# A nanobody along a strand of CsgH

A glycine sits in a β-strand at the heart of this site, exposing backbone where most residues would present a side chain. The target is CsgH from Sphingomonas, a chaperone of curli-like amyloid fiber formation, and the binder is a nanobody of 122 residues. Every structure and every effect on binding described here comes from computation, not from experiment.

Target sequence: MMLPPEPPAVQTPAPDQVAQPVRAIVTRTGNGVHVVLIGESARAIRVDYTLTAGGHGNRATQGGAARLEPGRRATLLDLTQHGGGDWSGVLEVRVDGYPAYRTALHAAG

Starting nanobody: QVQLQESGGGLVQAGGSLRLSCAASGTPISYDTSGWYRQAPGKERELVASISSGGSTKYADSVKGRFTISRDNAKNTVYLQMNSLKPEDTAVYYCAVRIDINPERGQYIIYWGQGTQVTVSS

Predicted complex (target, then binder):
């Protein structure tokens, strides 16, 4: 009985190596914070996302789902929150076939 | 624009009662699902009770029979009556209003209040 050489295992990428098809652009604007979520992927995938964001007393969670197609940039969310001197956010994204990832967001230039 | 203000929290002995109120502005809550969530230190925020636009209610198993959610559409206010309180009910309680924005894409928004502390002593 002959065993073949052990092939390289297909592994879940390390967190730093996981493709992150959804990213946030956060801009402070006058009396508010502008947030845009952009989706881009080299492969057709489905994403589920939530953004929990705001300052004290002005927090909201926005969620949705989208299918991302290769070669197409998608705007998944485009919002402005007024106030927010101590604004913070957390983006959570689930991609088919991968564990969810979370990105901490701050309102800085 | 949408604001939620909770009131009615405090310190209470086990077996006691509290009534939480959440006054909403910027959206008529009669069209939305309203609810109460709670978060104990070191734990995830959990749903306690919700009331739909049609008046259907849901409760966490841990509070069923002890807590009652209700809504006053004229005052744009949702309530949580909490009876037979236990130390395990100690948490910050948050009012929430869920609005479905684009159901075909599963899009929604949840507005959160600042929270009101409930502490149940033994």
């Amino acid at each position: 009985m002959m065993l073949p050489p052990e092939p390289p295992a297909v592994q879940t990428p390390a967190p730093d190596q996981v493709a992150q098809p959804v990213r946030a652009i956060v801009t402070r604007t006058g009396n508010g914070v502008h947030v845009v979520l952009i989706g881009e992927s080299a492969r057709a995938i489905r994403v589920d996302y939530t953004l929990t964001a705001g300052g004290h007393g002005n927090r909201a969670t926005q969620g949705g789902a989208a299918r991302l197609e290769p070669g197409r940039r998608a705007t998944l969310l485009d919002l402005t929150q007024h106030g927010g001197g101590d604004w913070s956010g957390v983006l959570e994204v689930r991609v088919d076939g991968y564990p969810a990832y979370r990105t901490a967001l701050h309102a800085a230039g | 624009q949408v604001q939620l203000q909770e009131s009615g929290g405090g310190l209470v002995q086990a077996g006691g009662s509290l009534r939480l109120s959440c006054a909403a502005s910027g959206t008529p809550i009669s069209y939305d699902t309203s609810g109460w969530y709670r978060q104990a230190p070191g734990k995830e925020r959990e749903l306690v009770a919700s009331i739909s636009s049609g008046g259907s209610t849901k409760y966490a198993d841990s509070v069923k029979g002890r807590f009652t959610i209700s809504r006053d559409n004229a005052k744009n206010t949702v309530y949580l009556q909490m009876n037979s309180l236990k130390p395990e009910d100690t948490a910050v309680y948050y009012c929430a209003v869920r609005i479905d924005i684009n159901p075909e894409r599963g899009q929604y928004i949840i507005y959160w209040g600042q929270g009101t502390q409930v502490t149940v002593s033994s």

Numbering runs sequentially along each chain and follows no antibody scheme. That glycine is the target's G63, in a strand running from A60 to A65, just after a loop that holds H56, G57 and R59.

The nanobody lays its CDR3 alongside this stretch. Backbone hydrogen bonds join the binder's R105, Y108, I110 and framework W112 to the target's A65, G63, T61 and R59, respectively. Among the other binder contacts, Q107 hydrogen-bonds to Y49, I109 rests against A60 and Q62, Y111 against A60, and framework Q114 against G57.

Each round makes one mutation in the nanobody and compares it with the baseline, the best design up to that point.

## The strand from G63 to A65

Round 1 changes G to Y at position 106, in CDR3, and the design ranks about level with the baseline. The glycine only grazes the target's G63 and G64, whereas the tyrosine leans on A65 and the pose shifts. The new contact brings no clear benefit, so the starting design remains the baseline.

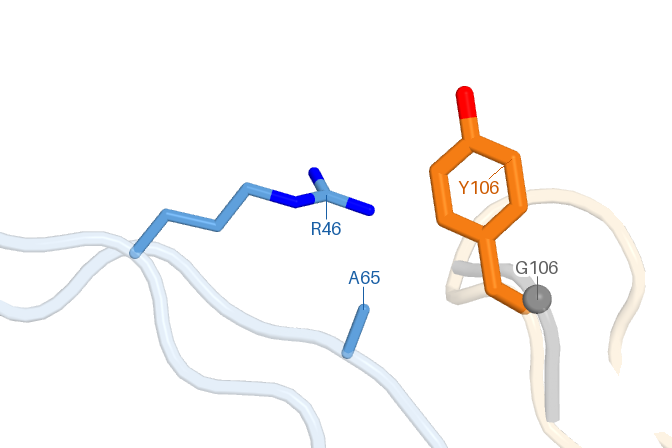
G to Y at position 106 near the target's R46 and A65, with the old side chain in gray, the new one in orange and target residues in blue. Dashes in these pictures mark polar contacts in a single prediction; the discussion ignores those that don't recur across predictions.

Round 2, Y to I at position 108, is predicted to impair binding severely. The tyrosine both hydrogen-bonds to the target's G63 through its backbone and lies against that residue. With isoleucine, the complex cannot be placed reliably. A flat ring can cover the space above a glycine, and a short, branched side chain probably cannot.

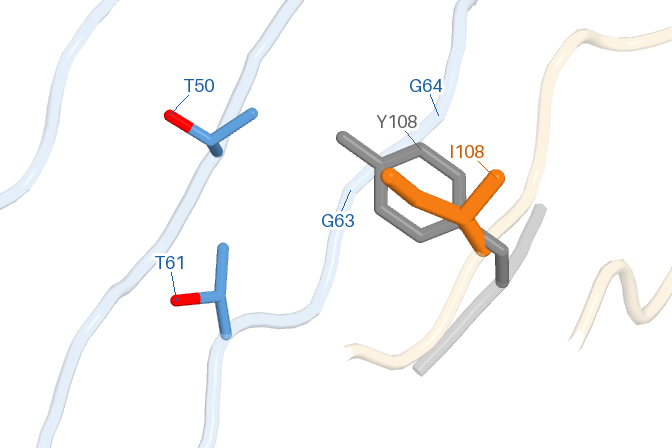
Y to I at position 108, with the target's T50, T61, G63 and G64.

In round 3, Y to R at position 108 ranks worse. Arginine keeps the backbone bond to the target's G63 but gives up the packing against it. This suggests that the backbone bond is only part of what the position contributes, and the tyrosine stays.

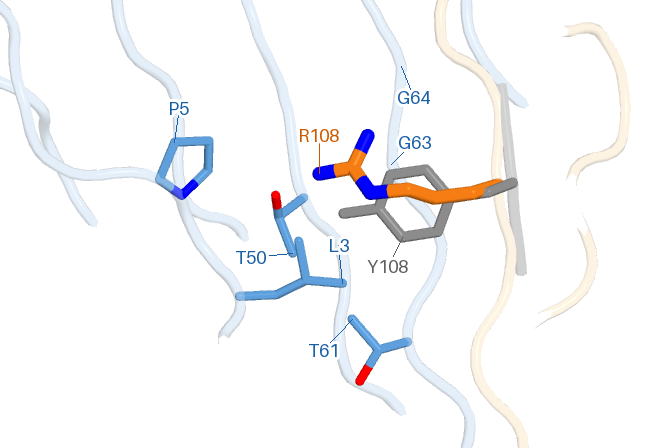
Y to R at position 108, with target residues including T50, T61, G63 and G64.

With G to K at position 106 in round 4, computed binding goes up. The glycine's faint touch on the target's G63 and G64 gives way to lysine resting on A65, and the pose shifts. Tyrosine also reaches A65 without any gain, so that contact alone is not the explanation. Lysine's flexibility or charge may matter. K106 enters the baseline.

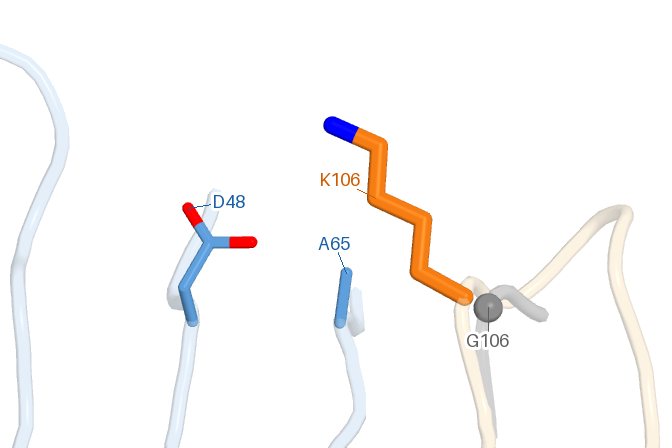
G to K at position 106, with the target's D48 and A65.

## The strand from A60 to Q62

Round 5 takes I to M at position 110, and the result is expected to be a much weaker binder. Both residues make the same backbone hydrogen bond to the target's T61, so the contacts do not account for the drop. One possibility is that isoleucine, branched at its β-carbon, holds this part of CDR3 in an extended shape better than methionine does.

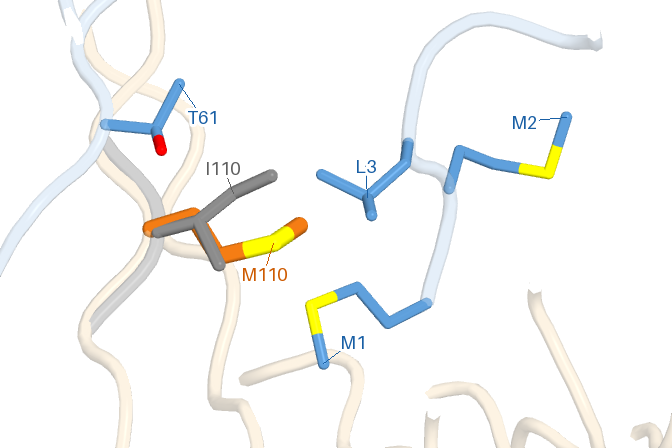
I to M at position 110, with the old binder laid onto the new pose and the target's M1, M2, L3 and T61 drawn.

Y to F at position 111, in round 6, leaves computed binding essentially unchanged. The tyrosine sits against the target's A60, while phenylalanine only brushes R59 and A60. The hydroxyl seems dispensable, but removing it gains nothing and the baseline keeps Y111.

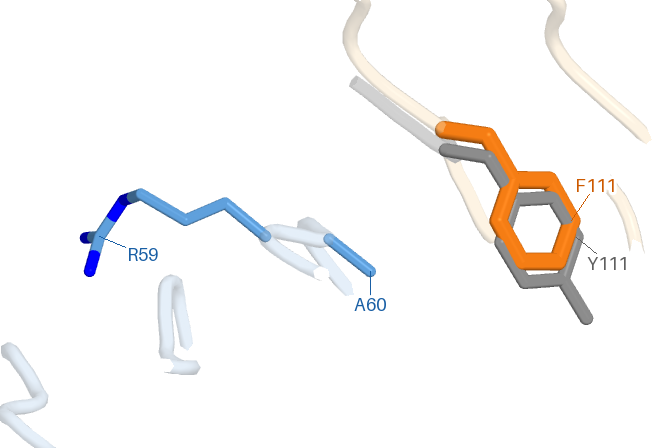
Y to F at position 111, with the target's R59 and A60.

Round 7, I to V at position 109, outperforms the baseline in silico. Isoleucine touches the target's A60 and Q62, while valine keeps only Q62 and the pose shifts. Valine is one carbon smaller and still β-branched, so it may let the two strands settle together more comfortably. The baseline now carries K106 and V109.

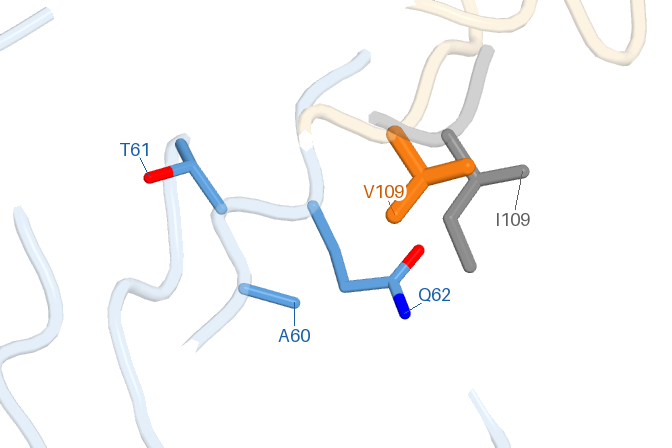
I to V at position 109, with the target's A60, T61 and Q62.

## The A65 end of the site, and CDR2

In round 8, K to I at position 106 ranks far worse. Isoleucine still meets the target's A65, but the pose shifts, and further along the binder W112 loses its packing against R59. Unlike glycine, tyrosine and lysine, isoleucine branches right beside the backbone. That may strain this end of CDR3 and disturb the pairing as a whole.

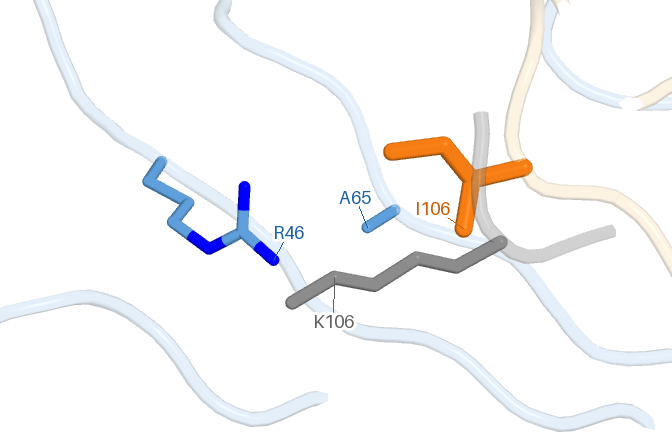
K to I at position 106, with the target's R46 and A65.

Round 9 changes S to T at position 56, in the binder's CDR2, and makes no appreciable difference to predicted binding. Neither residue has a lasting contact with the target, so the extra methyl group has nothing to act on there. The serine is kept.

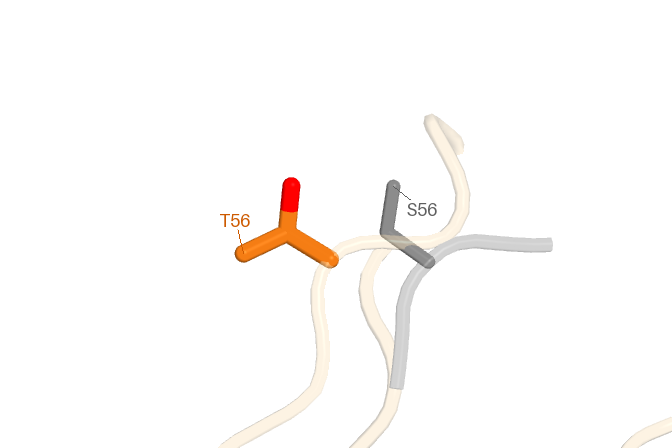
S to T at position 56, with no target residue close enough to draw.

Y to F at position 108, in round 10, performs on a par with the baseline in silico. The pose shifts, yet phenylalanine retains both the backbone bond to the target's G63 and the packing over it. Set beside isoleucine and arginine, this points to the ring as the useful feature, with little owed to the hydroxyl. The baseline stays with tyrosine.

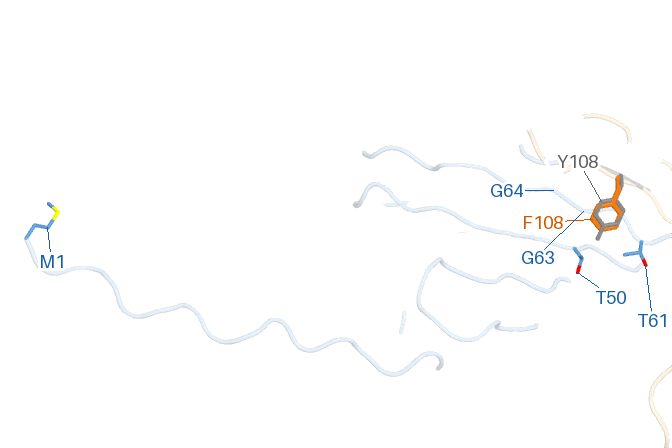
Y to F at position 108, with the target's M1, T50, T61, G63 and G64.

Round 11 replaces Q with I at position 107, and computed binding falls sharply. In this baseline the glutamine no longer has its starting hydrogen bond to the target's Y49, and only skims Y49, G63, G64 and L76. The isoleucine variant yields no dependable pose. Such light contacts hardly explain the loss, though a branched, nonpolar group may be a poor neighbor for exposed backbone.

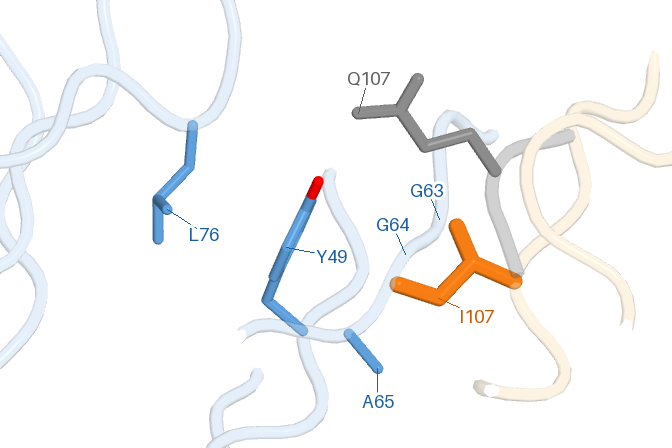
Q to I at position 107, with the variant laid onto the earlier design's pose beside the target's Y49, G63, G64, A65 and L76.

## The middle of the strand, T61 to G63

Round 12, I to P at position 110, is predicted to impair binding heavily. The backbone bond to the target's T61 disappears, the proline finds no stable contact, and the nanobody adopts a different pose. Proline has no amide hydrogen to donate and restricts the backbone, either of which could break the pairing of the strands.

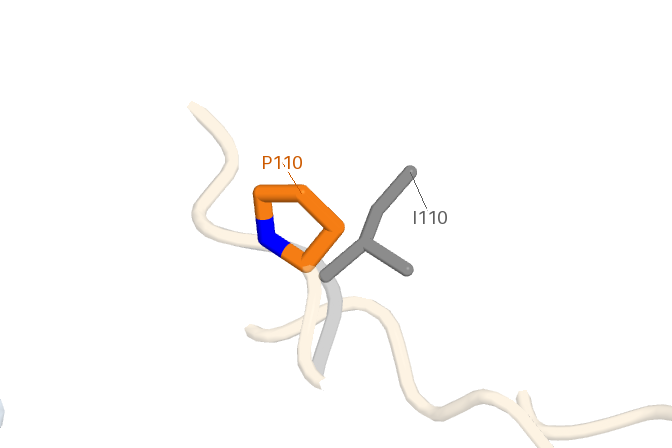
I to P at position 110, with the old binder laid onto the new pose and no target residue near enough to draw.

In round 13, V to L at position 109 underperforms by a wide margin in silico. Leucine touches the target's Q62 just as valine does, so the contacts offer no explanation. The order of valine, then isoleucine, then leucine is consistent with a position that prefers small size and β-branching. V109 stays.

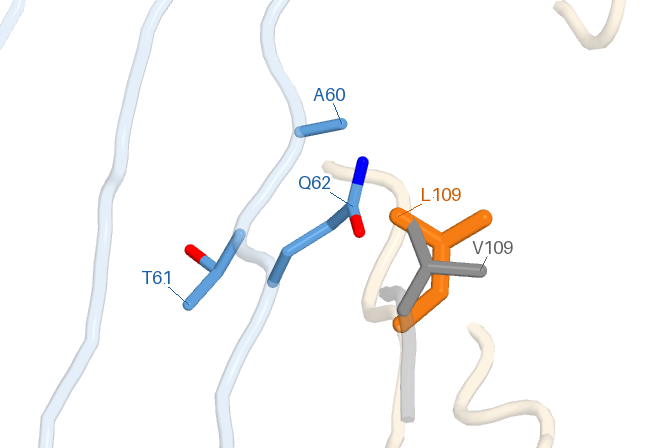
V to L at position 109, with the target's A60, T61 and Q62.

Y to T at position 108, in round 14, gives what is expected to be a far weaker binder. Where tyrosine bonds to and covers the target's G63, threonine leaves the complex without a trustworthy pose. Threonine suits β-strands and carries a hydroxyl, but apparently neither property replaces the ring.

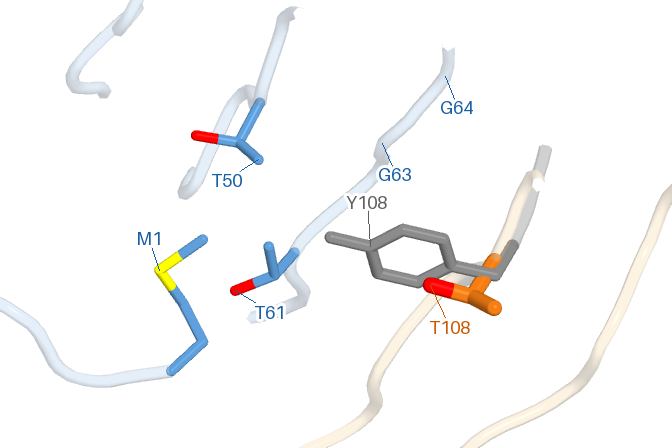
Y to T at position 108, with the variant laid onto the earlier design's pose beside the target's M1, T50, T61, G63 and G64.

Round 15 tries Y to Q at position 108, which also ranks far worse. The nanobody sits in another pose, the bond and packing at the target's G63 are gone, and glutamine holds no consistent contact. Of the residues tried here, only the aromatic ones preserve that packing and the computed binding.

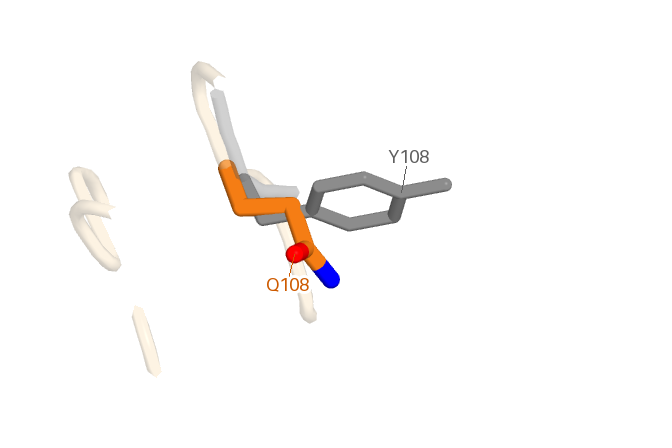
Y to Q at position 108, with the old binder laid onto the new pose and no target residue within drawing range.

## Along CDR3 and out to CDR1

With R to F at position 105 in round 16, computed binding goes down. The backbone hydrogen bond to the target's A65 survives, so the cause is not evident from the contacts. A charged, flexible side chain may suit this end of the interface better than a hydrophobic ring. The arginine remains.

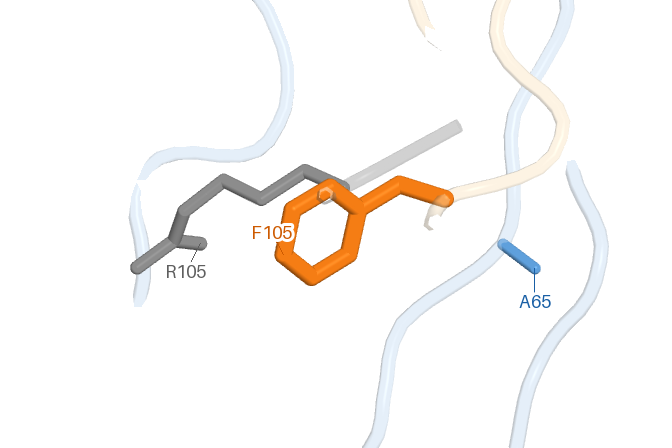
R to F at position 105, with the target's A65.

Round 17, Q to R at position 107, is predicted to improve binding. The glutamine's glancing contacts with the target's Y49, G63, G64 and L76 give way to hydrogen bonds with Q62 and the backbone of G63, and the pose shifts. Arginine's reach and hydrogen-bond donors probably let it engage polar groups that glutamine holds only loosely and isoleucine cannot bond to. R107 joins K106 and V109 in the baseline.

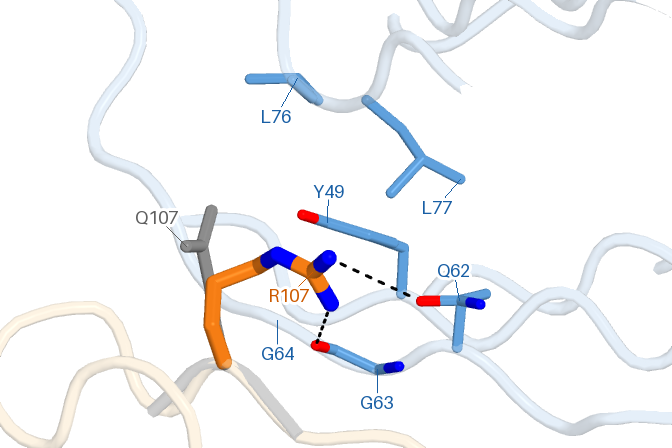
Q to R at position 107, with target residues including Y49, Q62, G63 and L76.

In round 18, Y to H at position 111 ranks far below the baseline. The tyrosine rests on the target's A60, and with histidine no reliable pose emerges. Since phenylalanine is tolerated, the position seems to need a largely nonpolar ring, and histidine may be too small or too polar.

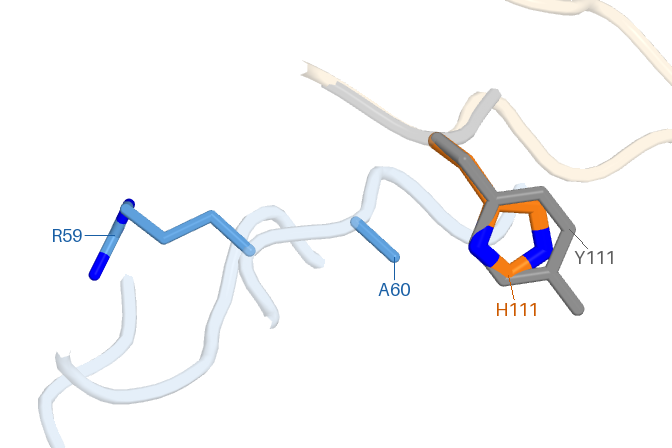
Y to H at position 111, with the variant laid onto the earlier design's pose beside the target's R59 and A60.

Round 19 changes D to Y at position 32, in the binder's CDR1, and predicted binding holds about steady. Neither side chain engages the target in any sustained way, which fits the lack of effect from so large a chemical change. The mutation is not carried forward.

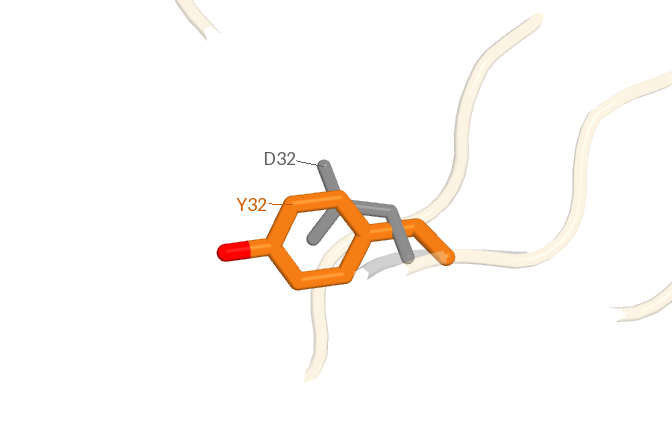
D to Y at position 32, with no target residue close enough to draw.

## The resulting complex

The best design is the baseline from round 17, with G to K at position 106, Q to R at position 107 and I to V at position 109. It ranks far better than the starting nanobody, and its interface is predicted with confidence.

Final nanobody: QVQLQESGGGLVQAGGSLRLSCAASGTPISYDTSGWYRQAPGKERELVASISSGGSTKYADSVKGRFTISRDNAKNTVYLQMNSLKPEDTAVYYCAVRIDINPERKRYVIYWGQGTQVTVSS

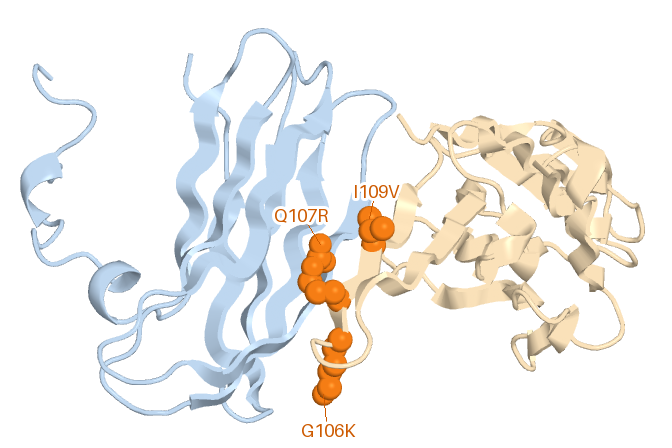
The whole final complex, with the target in pale blue, the binder in pale orange and the side chains that differ from the start as orange spheres.

## What CsgH asks of a binder

The predictions favor an extended binder strand paired with the target from R59 to A65, held by backbone hydrogen bonds from positions 105, 108, 110 and 112. The framework extends this interface. The binder's W112 lies against the target's R59 and A60 and hydrogen-bonds to T61, while Q114 bonds to H56 and rests against H56 and G57. Neither framework position is varied here, so their preferences are untested.

Over the target's G63, the predictions favor tyrosine or phenylalanine at position 108, and either ring also serves at 111, beside A60. They favor arginine at 107 for bonding to Q62 and the G63 backbone, compact valine at 109 against Q62, and isoleucine at 110 opposite T61. Near A65, arginine at 105 and lysine at 106 do best among the residues tried.

The choices predicted to impair binding are phenylalanine at 105, isoleucine at 106 or 107, any of the nonaromatic residues tried at 108, leucine at 109, methionine or proline at 110, and histidine at 111. The mutations tried in CDR1 and CDR2 make little difference. Several disfavored residues keep the contacts of the ones they replace, so a preserved contact is no guarantee that computed binding will hold.